User: The target is ribosomal-protein-alanine N-acetyltransferase from Actinomycetota.

Target sequence: MRAEADPPRPVLDVSITPMRRKHVREVLSIERRVYPRPWSAALFFSEISQRKTRHYVVAILHKDVAGYGGLMVHEDEGHITTIAVAPELQHAGIGTRLMLDLMEAARERAARTVALEVRVANWPAQRLYSWFGFRPVGVRKNYYAETGEDALVMWVDDIAGEEITARLARIKDSIDA

Starting minibinder: MKKLTIEEIFELLEKYKEEGYSSEEAVKKVAEIVKERGNWESKEGDAPLYRFLRFVLIAGEQGLPLFLHI

Backbone model:
């Protein structure tokens, strides 16, 4: 057991760009490795076309898709619909860069809150979301029907407020140094 | 009692909307069913469940998959 781990360091040359149709094949390659019930290409195409309410991005490392994320905003409520990093590239700050982009997009779209659902057993993801100010607000029993797993519902409120603004700035500074 | 799947939750919301209830009324009715079935646990009262159910209704109406990938 490790007594203490260093915080993740960003991978050099990682950039976050809008998800385009040309990325979807690589996105699906990750999707099938990470999720037991992967989304289809048609679904990703549909999501990226709905720019008024959807914000989808990819993380690019050395010209390859290393991860992706998605956000839906309706009125003043945001919801992270997906976030994934290629398994061999996890724990290298890519998830942090994706979360920063999604949270800034939610703020730019005038969301006041952001929510997500995460497997109760996925402690690393929960720790990442907690770092961004998300807190657990409830448990959906048997949410992941394929596995019978429960989902932890996590929310962050007041995302345009002073506390979250300062938090996002600190996180950004930690990966830009 | 058998817990509801996310698809069944959306179907209930949609059914109440088809019966003429507002979105707010449909959410409240389905929240009671969800709680009766044991699908929800929270120390913060019903507000997070209502927010979740509003999202499910909007997501289903806009064609977003109800089984999100987080």
């Amino acid at each position: 057991m490790r007594a203490e781990a260093d915080p993740p360091r960003p991978v050099l040359d990682v950039s976050i760009t809008p998800m385009r149709r040309k990325h979807v094949r690589e996105v699906l390659s990750i999707e099938r490795r990470v999720y037991p019930r992967p989304w289809s290409a048609a679904l990703f195409f549909s999501e990226i076309s709905q720019r008024k309410t959807r914000h989808y991005v990819v993380a690019i490392l050395h010209k390859d898709v290393a991860g992706y994320g998605g956000l839906m905003v309706h009125e003043d409520e945001g919801h992270i619909t997906t976030i994934a990093v290629a398994p061999e590239l996890q724990h290298a700050g890519i998830g942090t860069r994706l979360m920063l982009d999604l949270m800034e997009a939610a703020r730019e779209r005038a969301a006041r809150t952001v929510a997500l659902e995460v497997r109760v057993a996925n402690w690393p993801a929960q720790r990442l979301y907690s770092w961004f100010g998300f807190r657990p607000v409830g448990v959906r029993k048997n949410y992941y029907a394929e596995t019978g797993e429960d989902a932890l519902v996590m929310w962050v409120d007041d995302i345009a407020g002073e506390e979250i603004t300062a938090r996002l700035a600190r996180i950004k500074d930690s990966i830009d140094a | 009692m058998k817990k509801l799947t996310i698809e069944e939750i959306f179907e209930l919301l949609e059914k109440y909307k088809e019966e003429g209830y507002s979105s707010e009324e449909a959410v409240k009715k389905v929240a009671e069913i969800v709680k009766e079935r044991g699908n929800w646990e929270s120390k913060e009262g019903d507000a997070p469940l209502y927010r979740f159910l509003r999202f499910v209704l909007i997501a289903g109406e806009q064609g977003l998959p109800l089984f999100l990938h987080i």

Expert: All structures and binding effects here are computed predictions, with no experiment to confirm them.

User: The first round is K43I. What does this mutation do?

Expert: The binder's Lys43 sits in a loop with no steady hold on the target. With isoleucine, the design is predicted to bind better, and K43I is carried forward. Ile43 lies against the target's Pro136, Val137 and Gly138, and both it and binder Glu44 form backbone hydrogen bonds with Val137. A nonpolar, beta-branched residue probably helps the loop pair with this target strand.

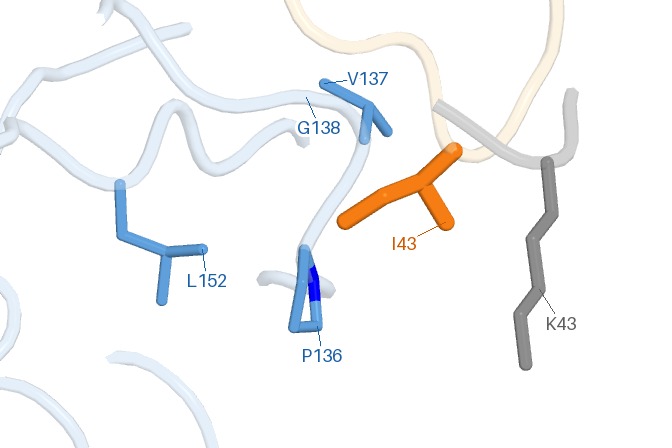
K43I beside target Pro136, Val137 and Gly138, with the old side chain gray, the new one orange and target residues blue. Throughout, dashed lines are the polar contacts of just the one model drawn; the description keeps to bonds found in a majority of the models.

User: What about E41A/I43M/F55A?

Expert: Binder Glu41 pairs with target Val139 and forms a salt bridge to Lys141, Ile43 holds the same strand, and binder Phe55 touches target Met72 and His79. The variant comes out far behind in the prediction. No reliable bound arrangement emerges, so the loss cannot be traced to one contact or mutation.

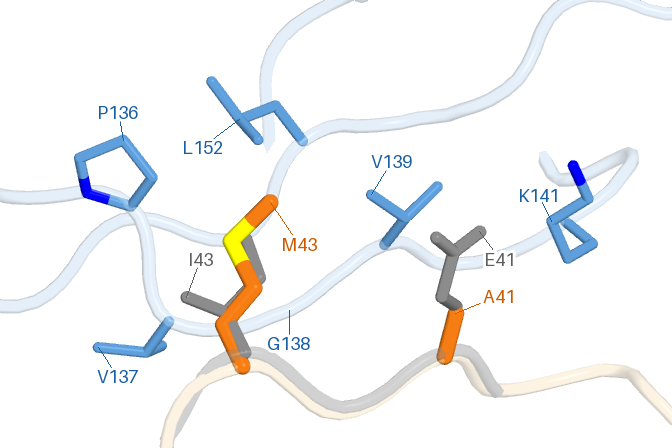
I43M and E41A near target Val137, Val139 and Lys141.

User: How does I58F compare with the best design so far?

Expert: Ile58, in the binder's third helix, rests on target Met72 and His74. Predicted binding is about the same, so the mutation is set aside. Phenylalanine touches the same pair, suggesting room for a ring but little benefit from it alone.

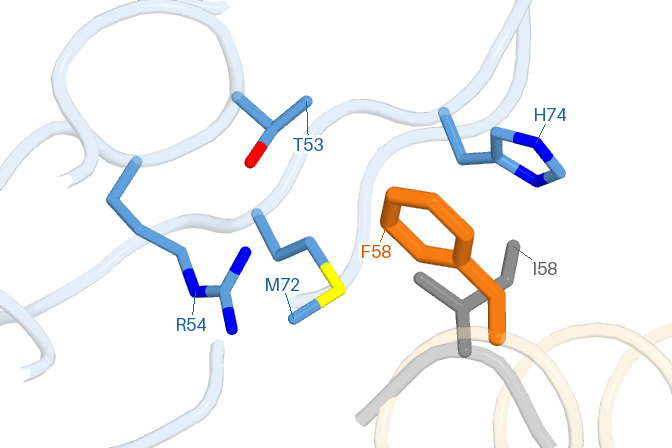
I58F with target Thr53, Arg54, Met72 and His74.

User: And F55M, one turn away?

Expert: Binder Phe55 leans on target Met72 and His79. Methionine comes out level in the prediction and is not kept. It reaches both residues, so this contact apparently does not require an aromatic ring.

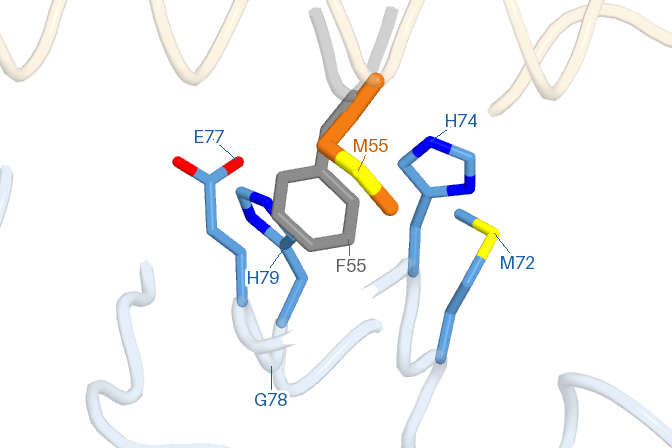
F55M with target Met72, His74 and His79.

User: What happens with R51H/F55M/I58F?

Expert: Binder Arg51 forms a salt bridge with target Glu77, hydrogen-bonds to Gly78 and Thr113, and touches Ala115 and Trp155. Binder Phe55 and Ile58 cover target Met72, His74 and His79. The combination is predicted to bind better and becomes the best design so far.

His51 hydrogen-bonds to target Glu77 and His79 while staying against Ala115 and Trp155. Met55 adds target His74, and Phe58 adds target Thr53. The helix may now fit this partly polar surface more closely. R51H is never tried alone, so the gain belongs to the three together.

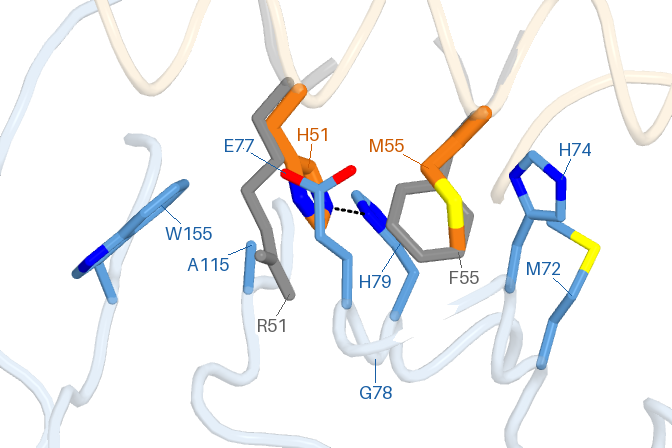
R51H and F55M among target Met72, Glu77, His79 and Trp155.

User: What does L68I do?

Expert: Leu68, in the binder's fourth helix, only grazes target Tyr35, Arg37, Trp39 and Thr81. The prediction is essentially unchanged, and leucine stays. Ile68 settles against target Trp39, but exchanging similar side chains at a loose contact seems to matter little.

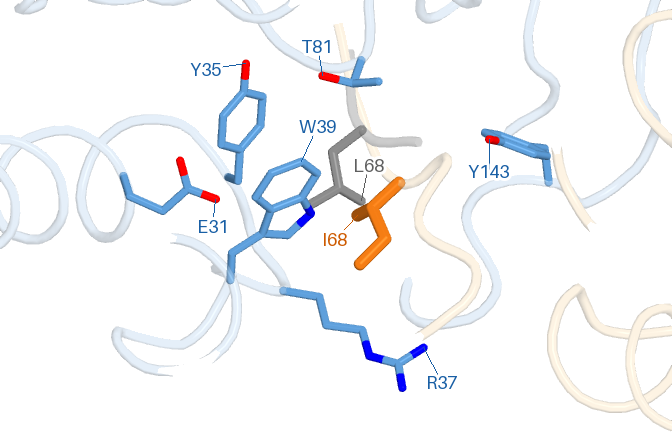
L68I near target Tyr35, Arg37, Trp39 and Thr81.

User: How about P48M?

Expert: Pro48, in the binder's third helix, sits against target Val137 and Trp155. The mutant is predicted to bind far worse. Its placement on the target is too uncertain to read contacts from, but proline's compact ring may fit where a long side chain cannot.

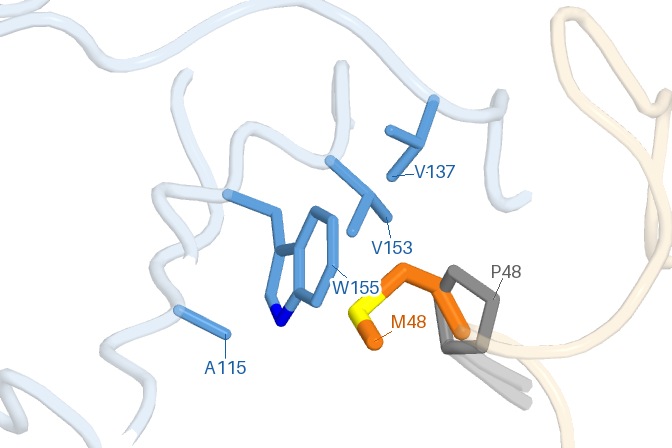
P48M beside target Val137, Val153 and Trp155.

User: The next round is E44Y. How does it fare?

Expert: Binder Glu44 makes a salt bridge to target Arg135 and a backbone hydrogen bond to Val137. Tyrosine comes out behind in the prediction. It still touches Val137 but loses both bonds, suggesting that a neutral ring cannot secure this loop as the acid does.

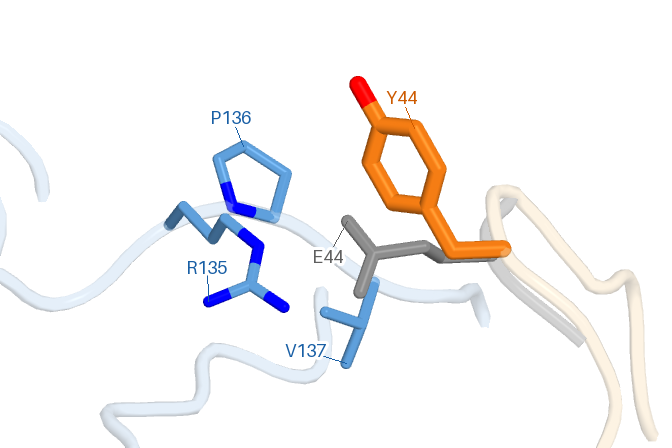
E44Y with target Arg135, Pro136 and Val137.

User: And Q62D?

Expert: Gln62, in the binder's fourth helix, hydrogen-bonds to target Gln50 and Arg54. With aspartate the design is predicted to bind far better, making it the best design so far. Asp62 gives up those bonds and merely brushes target Leu43. Elsewhere, binder Pro65 gains a backbone hydrogen bond to target Trp39, and His51 and Met55 settle against target His79 and Gly78, while some other contacts lapse. The binder may seat itself differently, but the contacts do not explain so large a gain.

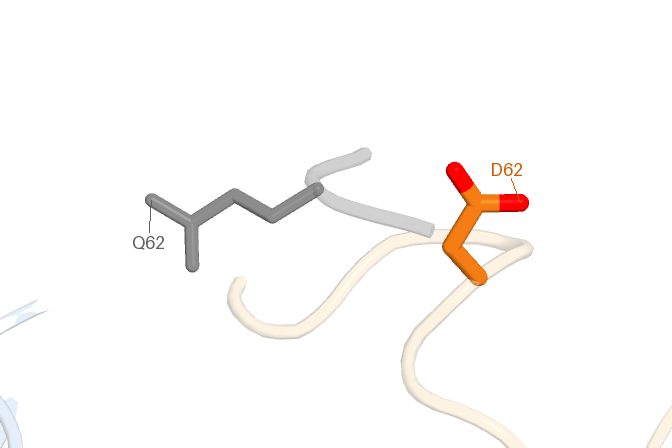
Q62D, with the old binder laid onto the new pose and no target residue near enough to draw.

User: What comes of N39Q/A59E/L68F?

Expert: Binder Asn39 pairs its backbone with target Lys141, Ala59 touches target Met72, and Leu68 now rests on target Arg37. In the prediction, this set falls far behind. Gln39 keeps the pairing, and Phe68 moves onto target Met72, His79 and Thr81. Glu59 gains a salt bridge to target Arg54 but lies close to Glu47, and binder Pro65 loses its bond to target Trp39. Charge repulsion or a displaced fourth helix could be responsible, though neither is isolated.

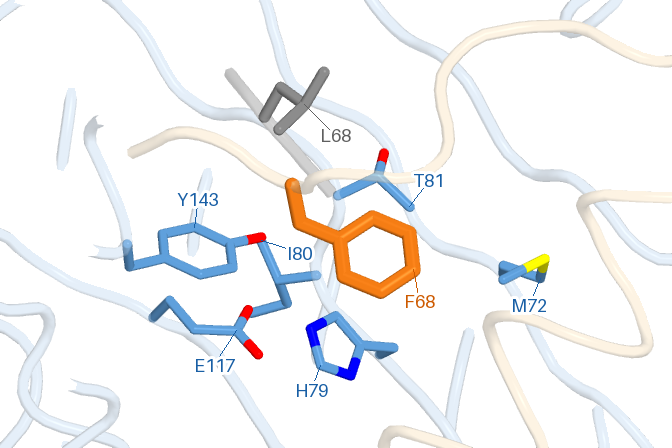
L68F near target Met72, His79 and Thr81, with the old binder laid onto the new pose.

User: What about M55W?

Expert: Binder Met55 spans target Met72, His74, Glu77, Gly78 and His79. Tryptophan is predicted to bind far worse. It keeps Met72 and His79 and reaches target Thr81, but loses the others, while binder Ala59 and Leu66 leave Met72. Since phenylalanine and methionine both fit, the double ring is probably too bulky.

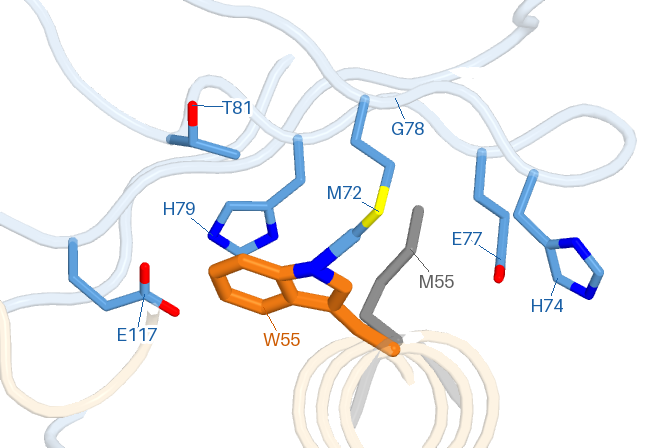
M55W among target Met72, His74, His79 and Thr81.

User: How does I43P turn out?

Expert: Binder Ile43 covers target Pro136 through Gly138 and pairs with Val137. Proline puts the design far behind in the prediction. It hardly reaches Val137, and binder Glu44 loses its backbone bond there too. Proline has no amide hydrogen and restricts the backbone, which likely disrupts the strand pairing.

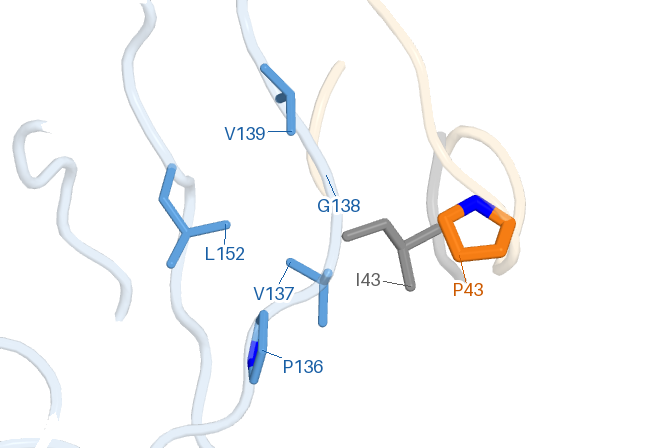
I43P beside target Pro136, Val137 and Gly138.

User: And P48R?

Expert: Binder Pro48 still nestles against target Val137 and Trp155. Much worse binding is predicted for arginine. It retains both contacts and forms a salt bridge to target Asp157, but approaches the positive Arg135, and binder His51 loses target His79. Repulsion may contribute, though methionine's similar result points to a need for proline's size or rigidity.

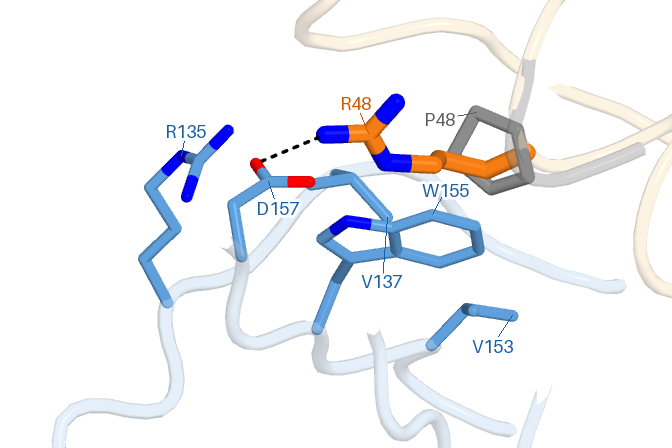
P48R with target Arg135, Val137, Trp155 and Asp157.

User: What is the effect of F67M?

Expert: Binder Phe67 lies on target Met72 and His79, and its backbone hydrogen-bonds to Tyr143. The mutant comes out far behind in the prediction. Met67 only skims target Trp39, Thr81 and Tyr143, and binder Pro65 and Leu66 lose contacts with Trp39. The flat ring probably holds this helix in position.

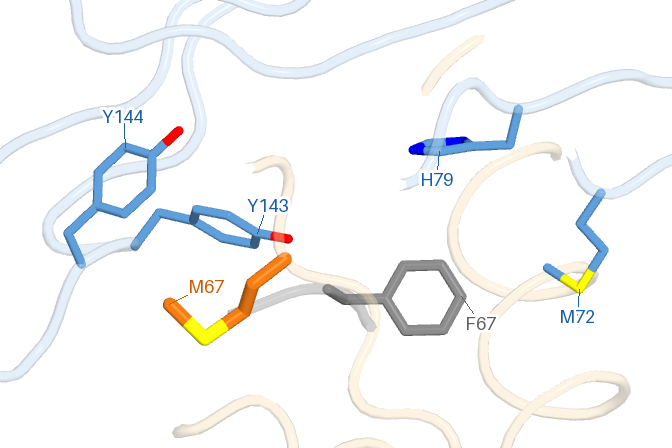
F67M near target Met72, His79 and Tyr143.

User: How about E41Y?

Expert: Glu41, on the binder's strand, has a backbone bond to target Val139 and a salt bridge to Lys141. The two designs are about even in the prediction, so glutamate stays. Tyr41 keeps the backbone bond and leans on Val139, suggesting that the salt bridge is replaceable.

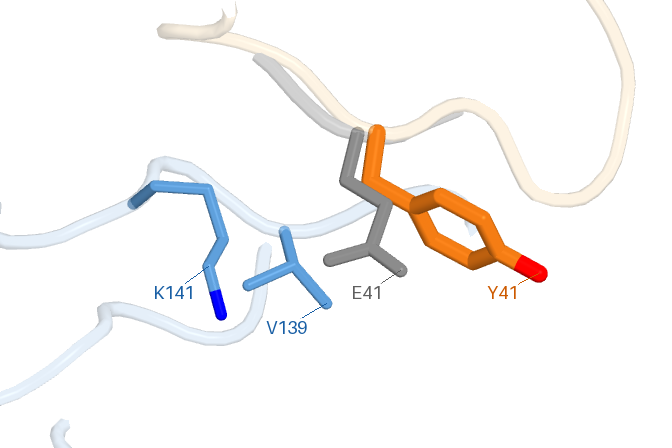
E41Y with target Val139 and Lys141.

User: What does E41N/P65L/I70V do?

Expert: Binder Glu41 has those same partners, Pro65 bonds to target Trp39 and touches Leu43, and Ile70 touches target Thr82 and Glu117 and bonds to Tyr144. Predicted binding hardly moves, and the set is not kept. Asn41 and Leu65 preserve their backbone bonds, while Val70 contacts target Glu117, Val118, Tyr143 and Tyr144 and bonds to Arg119. These positions may be tolerant, or their effects may cancel.

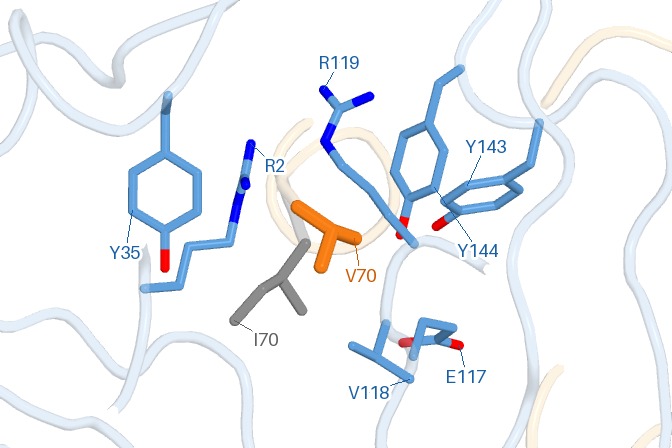
I70V among target Glu117, Val118, Arg119 and Tyr144.

User: Which design is best overall, and what does this target want?

Expert: The design carrying K43I/R51H/F55M/I58F/Q62D leads, and it is predicted to bind far better than the start.

Its sequence: MKKLTIEEIFELLEKYKEEGYSSEEAVKKVAEIVKERGNWESIEGDAPLYHFLRMVLFAGEDGLPLFLHI

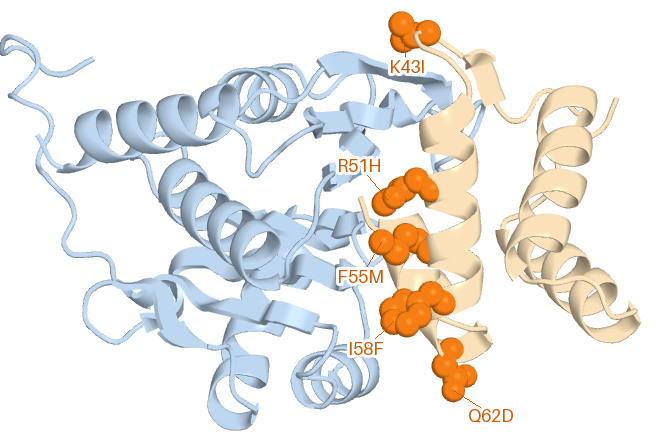
The whole final complex, with the target pale blue, the binder pale orange and side chains that differ from the start as orange spheres.

The predictions favor backbone pairing along target Val137 to Lys141, supported by a nonpolar Ile43 and an acidic Glu44 facing target Arg135. Binder position 41 accepts other side chains while its backbone bond persists.

In the binder's helices, they favor compact Pro48 against target Val137 and Trp155, and aromatic Phe67 against target Met72 and His79. Hydrogen-bonding His51 with hydrophobic Met55 and Phe58 is favored as a set across target Met72 to His79. Aspartate is preferred at binder position 62 despite little direct contact.

They disfavor proline at binder position 43, tyrosine at 44, long side chains at 48, tryptophan at 55 and methionine at 67. New charges beside like charges also merit caution, even when they add a salt bridge.